# Mutating a nanobody against an MbcA/ParS/Xre antitoxin

The target was an MbcA/ParS/Xre antitoxin family protein from Pseudomonadota, possibly a single domain of it. The covered surface combined exposed nonpolar side chains on helices and loops with accessible backbone near the C-terminus. The binder was a 122-residue nanobody.

Target sequence: LGLAELLGQVEAMVEESGSPEGFDAGAWLTNWLRRPVQALGGAKPIEYLDTIKGQMLVAKLLLQMQTGAYA

Starting nanobody: QVQLQESGGGLVQAGGSLRLSCAASGNIDLILGMGWYRQAPGKERELVAGIKSNGITDYADSVKGRFTISRDNAKNTVYLQMNSLKPEDTAVYYCAVKVLEQDGDGGESEYWGQGTQVTVSS

The predicted pose of the binder on its target:
Amino acid sequence: LGLAELLGQVEAMVEESGSPEGFDAGAWLTNWLRRPVQALGGAKPIEYLDTIKGQMLVAKLLLQMQTGAYA
Amino acid sequence: QVQLQESGGGLVQAGGSLRLSCAASGNIDLILGMGWYRQAPGKERELVAGIKSNGITDYADSVKGRFTISRDNAKNTVYLQMNSLKPEDTAVYYCAVKVLEQDGDGGESEYWGQGTQVTVSS
């Protein structure tokens, strides 16, 4: 449910960049979810996925990557 | 690792034009966007112009109508055409790129060039 939405966001970023050959959106997302993120105070995004509020926060972080290329 | 090479800076009289270039090379997985920043002595670095991978551009208010950012996707190169230059445009101009990295870090990364000096004399 929430994971499919997050994957769709990453796929949109790949599509906007011209769908570079060999970039694996699912693998990138799986790895990113398990890495500490500064915006979360060093917590891992995967730790937030057990609640709807957490899922929305993680989706917002991905959206900010997509829209804030210089912010 | 991604490397950025800037070129095109120099000395120009007020009212003149310069075109900056920035080529990205190395292990480039996915580019989200590229941009130009500048920093004058004693001031904070500021965004001048940015261009996203989908072609959307953004400009600082102080340069709108005078500067144009563009890119050549085939060469991973971004350009900044600077027209009607003013002494207050004097600064070191830096190229930057934001990428997604497929490798073990799995995150968003930002790389910077060394900077190129632009000096506008009155």

Numbering runs sequentially along each chain and follows no antibody scheme. All structures and binding effects here were predicted by computer, and none was measured.

At the start, the nanobody's CDR1 loop lay over target M13, V14, S17, P20 and F23. CDR2 reached target E16, S17, T67 and Y70, while CDR3 stretched across M13, F23, D24, W28, R35, M65, G68 and A69. A script chose the mutations. Each mutant was built from and compared with the current lead, which changed only where stated.

## Mutant 1: G107I

G107 in CDR3 grazed target W28 and W32. Isoleucine here was inferior by the score. It found no lasting contact, and binder L100 lost target M13. A branched side chain may have restricted a bend that glycine allowed.

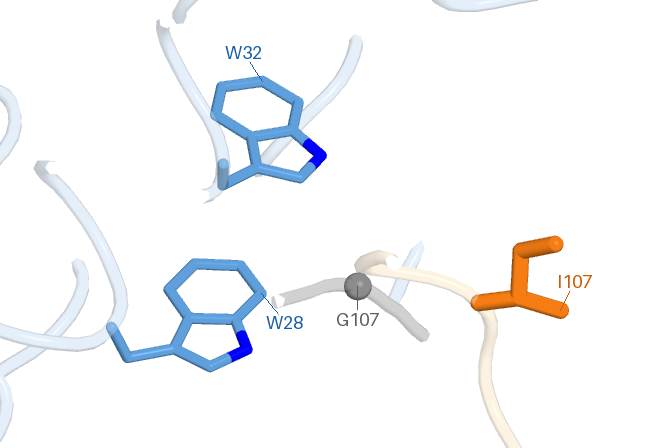
G107I beside target W28 and W32, with the old side chain gray, the new one orange and target residues blue. Only one of the repeated predictions is pictured each time, with dashes for its possible hydrogen bonds; the text follows the consensus of the predictions, so the two can differ.

## Mutant 2: L30S, I51K, G104E

L30 in CDR1 rested against target V14, S17, P20 and F23. I51 in CDR2 brushed target Y70, and the backbone of G104 in CDR3 hydrogen-bonded to target R35. The mutant was predicted to bind far more weakly and could not be placed reliably. Replacing leucine with small, polar serine on a largely nonpolar patch was one plausible cause among the three.

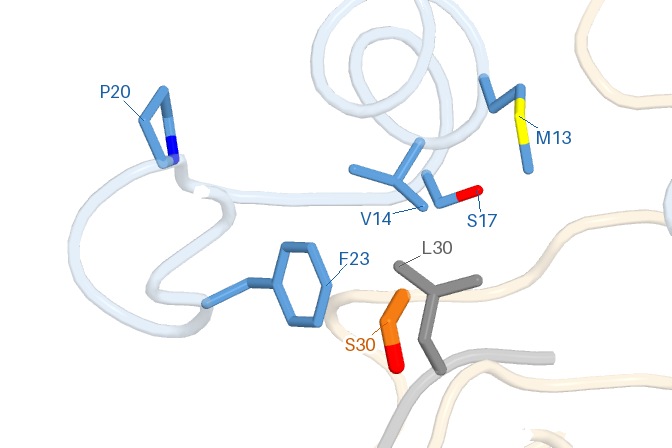
L30S with target M13, V14, S17, P20 and F23.

## Mutant 3: L32F

L32 in CDR1 leaned on target M13. The score put phenylalanine below the current lead. The ring kept M13 and added target M65, Q66 and A69, while binder S53 gained contact with target E16. These extra contacts did not explain the decline, though a rigid ring may have fitted less comfortably than leucine.

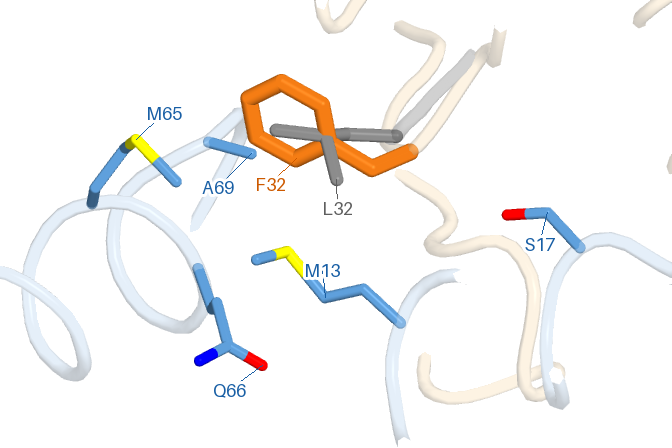
L32F among target M13, S17, M65, Q66 and A69.

## Mutant 4: I56W

I56 in CDR2 had only marginal contact with target Y70. Tryptophan left the score about level, and the lead was kept. The large ring made no persistent contact, suggesting that this position lay outside the working interface.

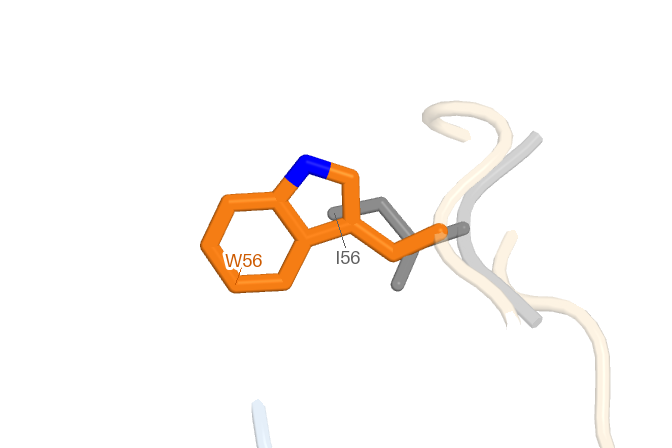
I56W, with no target residue near enough to draw.

## Mutant 5: T57I, D105E, G106T

T57 in CDR2 had no regular partner. In CDR3, D105 skimmed target N31 and R35, and the G106 backbone hydrogen-bonded to target W28. Predicted binding was weaker. I57 stayed clear of the target, E105 only brushed R35, and T106 grazed target W32 without the W28 bond. Losing that bond may have mattered, but the mutations were not tested separately.

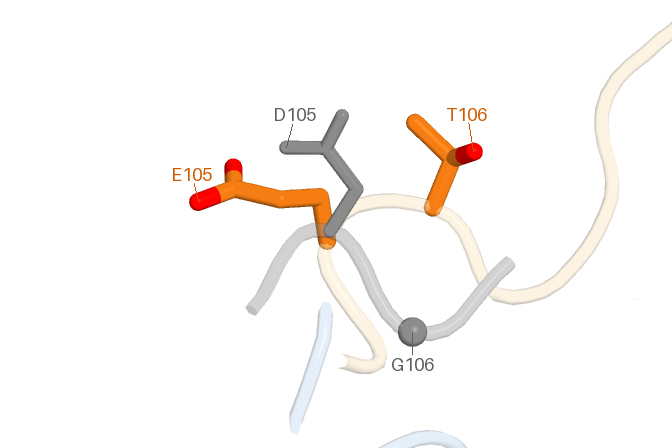
G106T and D105E, with the old binder laid onto the new pose and no target residue near enough to draw.

## Mutant 6: L30I, L100F, D103E

L30 covered target V14, S17, P20 and F23. In CDR3, L100 nestled against target M13, F23 and W28, while D103 had no stable partner. This combination was far inferior by the score, and its position on the target was uncertain. Both leucine replacements remained hydrophobic, so a mismatch in shape was a possible cause.

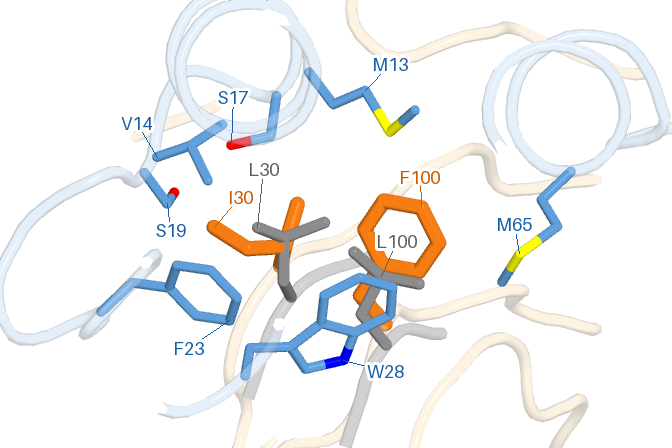
L30I and L100F with target residues including M13, V14, F23 and W28.

## Mutant 7: T57D

T57 in CDR2 made no sustained contact with the target. Predicted binding was essentially unchanged with aspartate, so the lead stood. D57 found no partner either, and the added charge probably stayed in solvent.

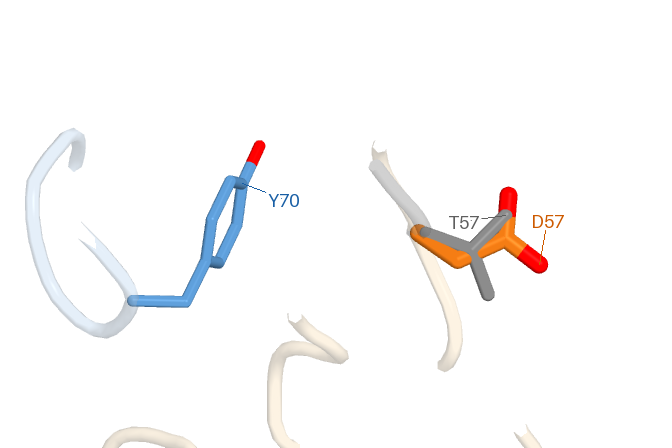
T57D near target Y70.

## Mutant 8: D29E, G50Y, E110T

D29 in CDR1 lay against target F23, G50 in CDR2 just reached target Y70, and E110 in CDR3 had no consistent contact. The mutant was superior by the score and became the current lead, carrying all three mutations forward.

Y50 settled against target Q66, T67 and G68 and hydrogen-bonded to the Q66 backbone. E29 only skimmed target P20 and F23, and T110 remained unengaged. Binder L32 gained target Q66, while binder Y37 and K98 formed hydrogen bonds to the target backbone at G68 and M65, respectively. Binder K52 let go of T67, and K98 of A69. Tyrosine, offering a broad ring and a hydroxyl where glycine had no side chain, was the likeliest contributor, though this mutant did not isolate it.

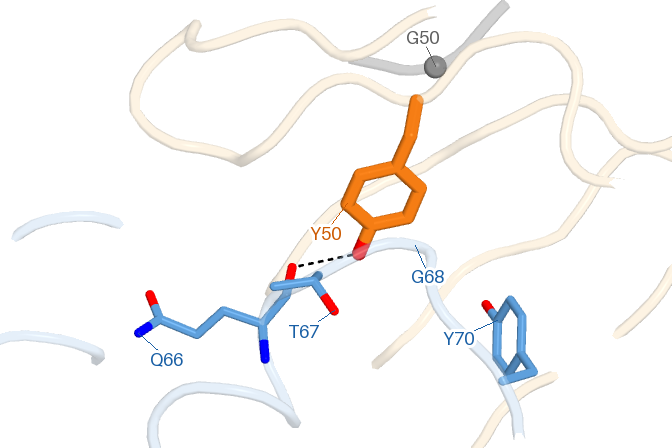
G50Y with target Q66, T67, G68 and Y70.

## Mutant 9: L30G, D105N, E108G

L30 still sat on target V14, S17, P20 and F23. In CDR3, the D105 backbone now hydrogen-bonded to target R35, and E108 touched target M65. The score fell steeply, and no dependable binding arrangement emerged. The two glycines removed contacting side chains and may have loosened both loops, but the individual effects were unresolved.

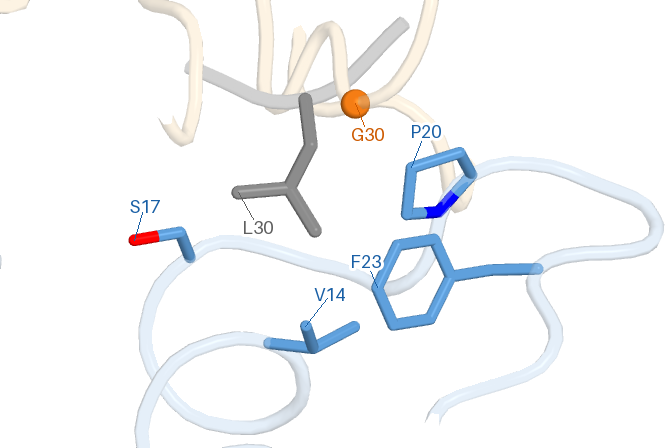
L30G facing target V14, S17, P20 and F23.

## Mutant 10: L30I

The leucine against target V14, S17, P20 and F23 was exchanged for its isomer, this time alone. The mutant was predicted to bind more weakly. I30 kept V14 and F23 but traded S17 and P20 for target S19, and binder L100 lost target M13. Branching closer to the backbone apparently suited this patch less well, even with similar hydrophobicity.

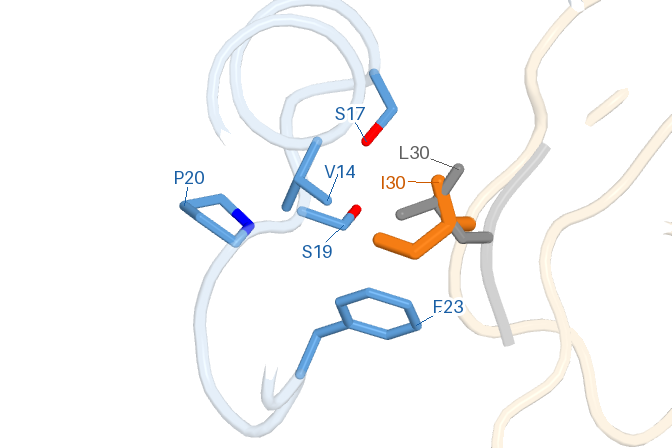
L30I with target V14, S17, S19, P20 and F23.

## Mutant 11: L32V, Y50S, K52Q

L32 touched target M13, M65 and Q66. Y50 covered target Q66 to G68 and bonded to the Q66 backbone, and K52 in CDR2 also met Q66. By the score, the result was much inferior. V32 no longer reached M65 and S50 held no contact, although Q52 retained Q66. Binder K98 lost its bond to the target T67 backbone, and L100 shifted from target M13 toward M65. Shrinking two contacting side chains probably left gaps that a new bond from binder S53 to target S17 could not offset.

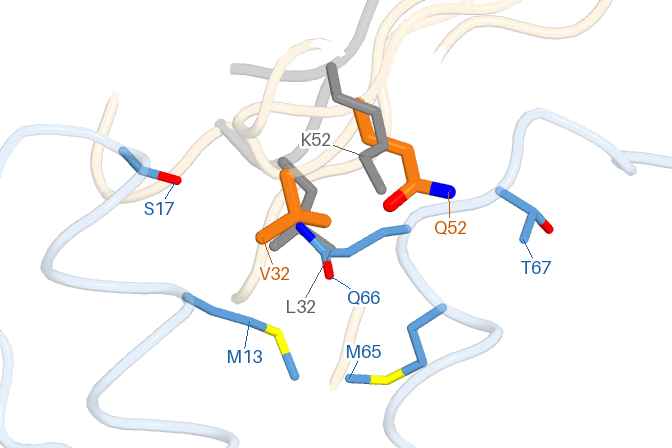
L32V and K52Q with target M13, S17, M65, Q66 and T67.

## Mutant 12: G107D

In the current lead, the G107 backbone hydrogen-bonded to target W28. Aspartate weakened predicted binding sharply. D107 bonded to target W32 instead, while binder S53 lost target S17, K98 lost its bond to the M65 backbone, and L100 lost M13. With both a nonpolar and a charged replacement faring worse, the loop seemed to need glycine's small size or flexibility.

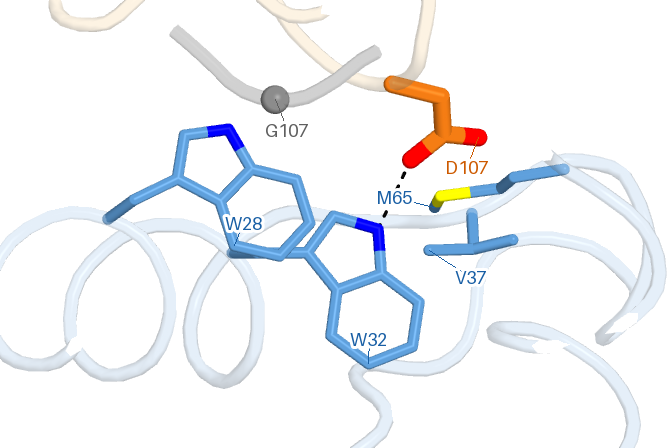
G107D with target W28, W32, V37 and M65.

## Mutant 13: L100F, G104Y, G107S

Within CDR3, L100 contacted target M13, F23 and W28, G104 brushed target R35, and G107 made its backbone bond to W28. The mutant scored far below the current lead, and the model could not settle on a placement. Enlarging all three residues may have crowded the loop, with no single culprit identifiable.

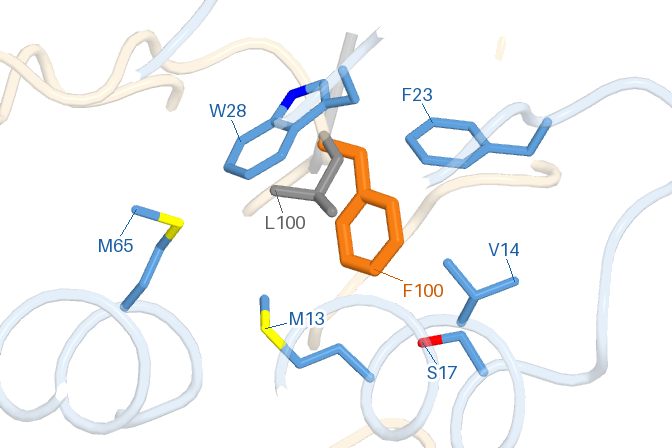
L100F near target M13, F23, W28 and M65, with the mutant laid onto the earlier design's pose.

## Mutant 14: K98F, Q102I, G106I

These positions also lay in CDR3. K98 hydrogen-bonded to the target backbone at M65 and T67. Q102 did so at G22 and D24 while resting on target F23, and G106 lightly touched target N31 and R35. Much weaker binding was predicted, with no trustworthy pose. Isoleucine could not reproduce glutamine's side-chain hydrogen bonding, but added bulk at 98 or 106 could equally have been responsible.

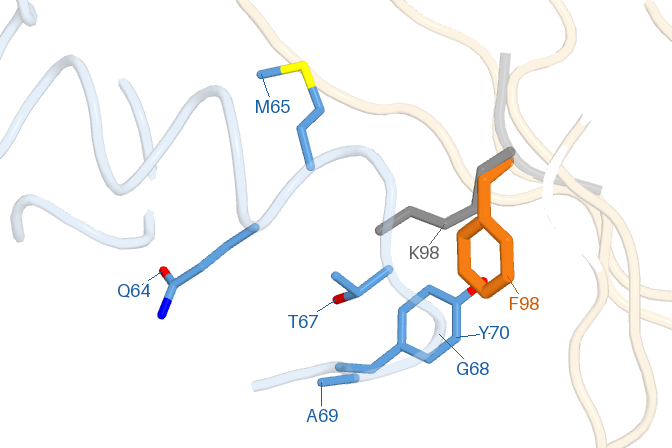
K98F near target M65, T67, G68 and Y70, with the mutant laid onto the earlier design's pose.

## Mutant 15: N54R

N54 in CDR2 lay against target E16. Arginine proved far inferior by the score. R54 still touched E16, but no salt bridge appeared despite the opposite charges. The contacts did not account for so large a drop.

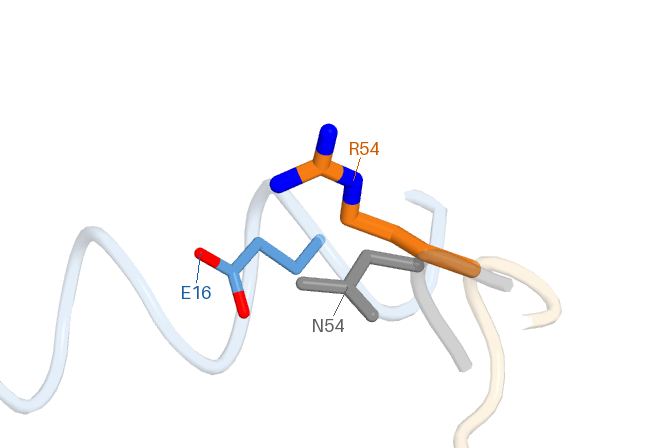
N54R beside target E16.

## Mutant 16: L100I

L100 bridged target M13, F23 and W28. With isoleucine, the nanobody was predicted to bind far more weakly. I100 kept the two aromatic partners but not M13. Binder L32 also lost M13, S53 lost target S17, and Q102 lost its bond to the target G22 backbone, with new contacts at T67 and D24 failing to compensate. The altered branching seemed to disturb the fit across all three loops.

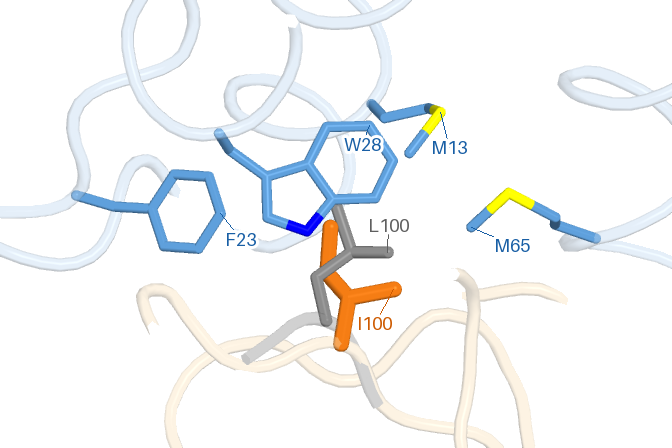
L100I with target M13, F23, W28 and M65.

## Mutant 17: K98M

K98 in CDR3 hydrogen-bonded to the backbone of target M65 and T67. Methionine was predicted to bind more tightly, and this mutant became the current lead. M98 gave up those bonds and lay against target Y70 and A71. Binder E108 gained contact and a hydrogen bond with Y70, and framework L47 met target G68. A flexible, uncharged chain probably suited the target's tail and avoided the cost of burying a charge. Binder L100 lost target M13 here too, so that loss alone was unlikely to explain the earlier declines.

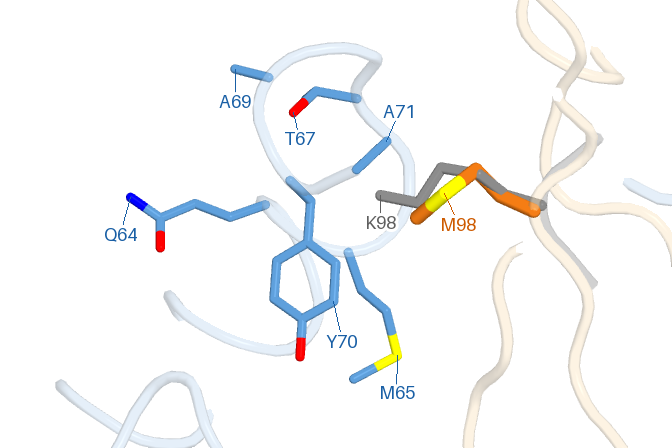
K98M with target M65, T67, A69, Y70 and A71.

## Mutant 18: Y50G

Y50 lay along target Q66, T67 and G68, with a hydrogen bond to the Q66 backbone. Restoring glycine made the design far inferior by the score. G50 held nothing, binder Y37 and L47 switched from target G68 to Y70, and M98 lost target A71. Binder K52 regained its bond to the T67 backbone. This single reversal showed that tyrosine mattered in the current lead, probably by filling space and positioning the target's tail.

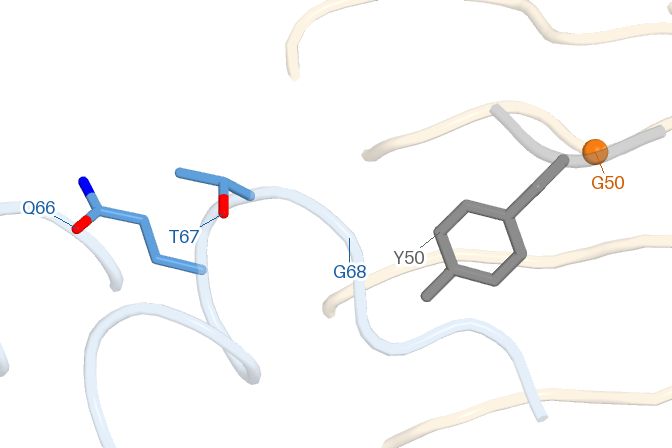
Y50G opposite target Q66, T67 and G68.

## Mutant 19: Y50L, S53D, T110I

Y50 engaged target Q66 to G68, S53 in CDR2 touched target S17, and T110 in CDR3 grazed target A71. Predicted binding dropped heavily, and the docking was too uncertain to interpret. Leucine lacked tyrosine's ring and hydroxyl, and aspartate may have been repelled by nearby target E16, but neither effect was isolated.

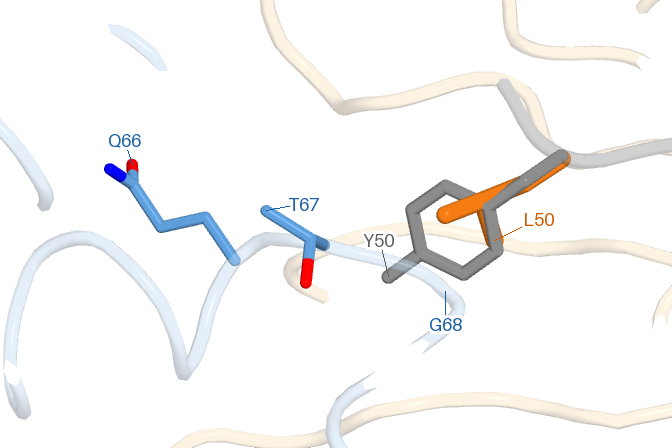
Y50L near target Q66, T67 and G68, with the mutant laid onto the earlier design's pose.

## The final design

Mutant 17 was the best overall, carrying D29E, G50Y, K98M and E110T. It was far superior to the starting nanobody by the score, and its interface was predicted with confidence.

Final nanobody: QVQLQESGGGLVQAGGSLRLSCAASGNIELILGMGWYRQAPGKERELVAYIKSNGITDYADSVKGRFTISRDNAKNTVYLQMNSLKPEDTAVYYCAVMVLEQDGDGGESTYWGQGTQVTVSS

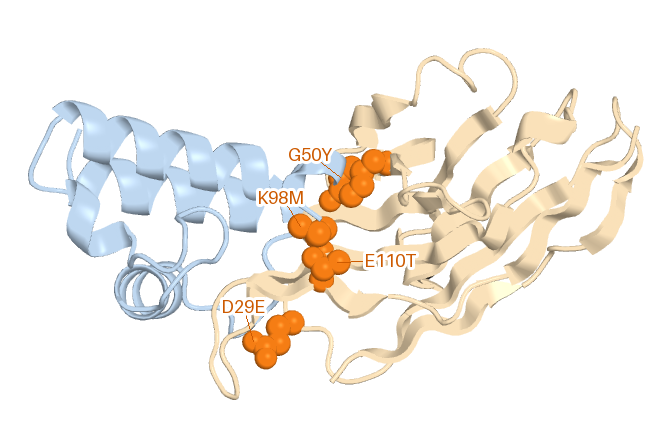
The final complex, with the target pale blue, the binder pale orange and the side chains that differ from the start shown as orange spheres.

## What this target wants from a binder

On the target's nonpolar face, the predictions favored leucine at three binder positions: 30 against target V14, P20 and F23, 100 against F23 and W28, and 32 against M13 and M65. Shape appeared to count, since isoleucine at 30 or 100 and phenylalanine at 32 each lowered predicted binding.

At the target's C-terminus, they favored tyrosine at binder position 50, covering target Q66 to G68 and bonding to the backbone, and methionine over lysine at 98, against target Y70 and A71. Binder framework residues Y37, L47 and W112 completed this patch.

Along CDR3, the favored design used polar Q102 to bond to the target backbone at G22 and D24, and E108 to bond to target W32 and Y70. The backbone of binder E101 and of D105 to G107 bonded to target W28, N31 and R35. The predictions argued against replacing binder G107, removing the side chain at 50, or putting arginine at 54, while the single substitutions at 56 and 57 made little difference.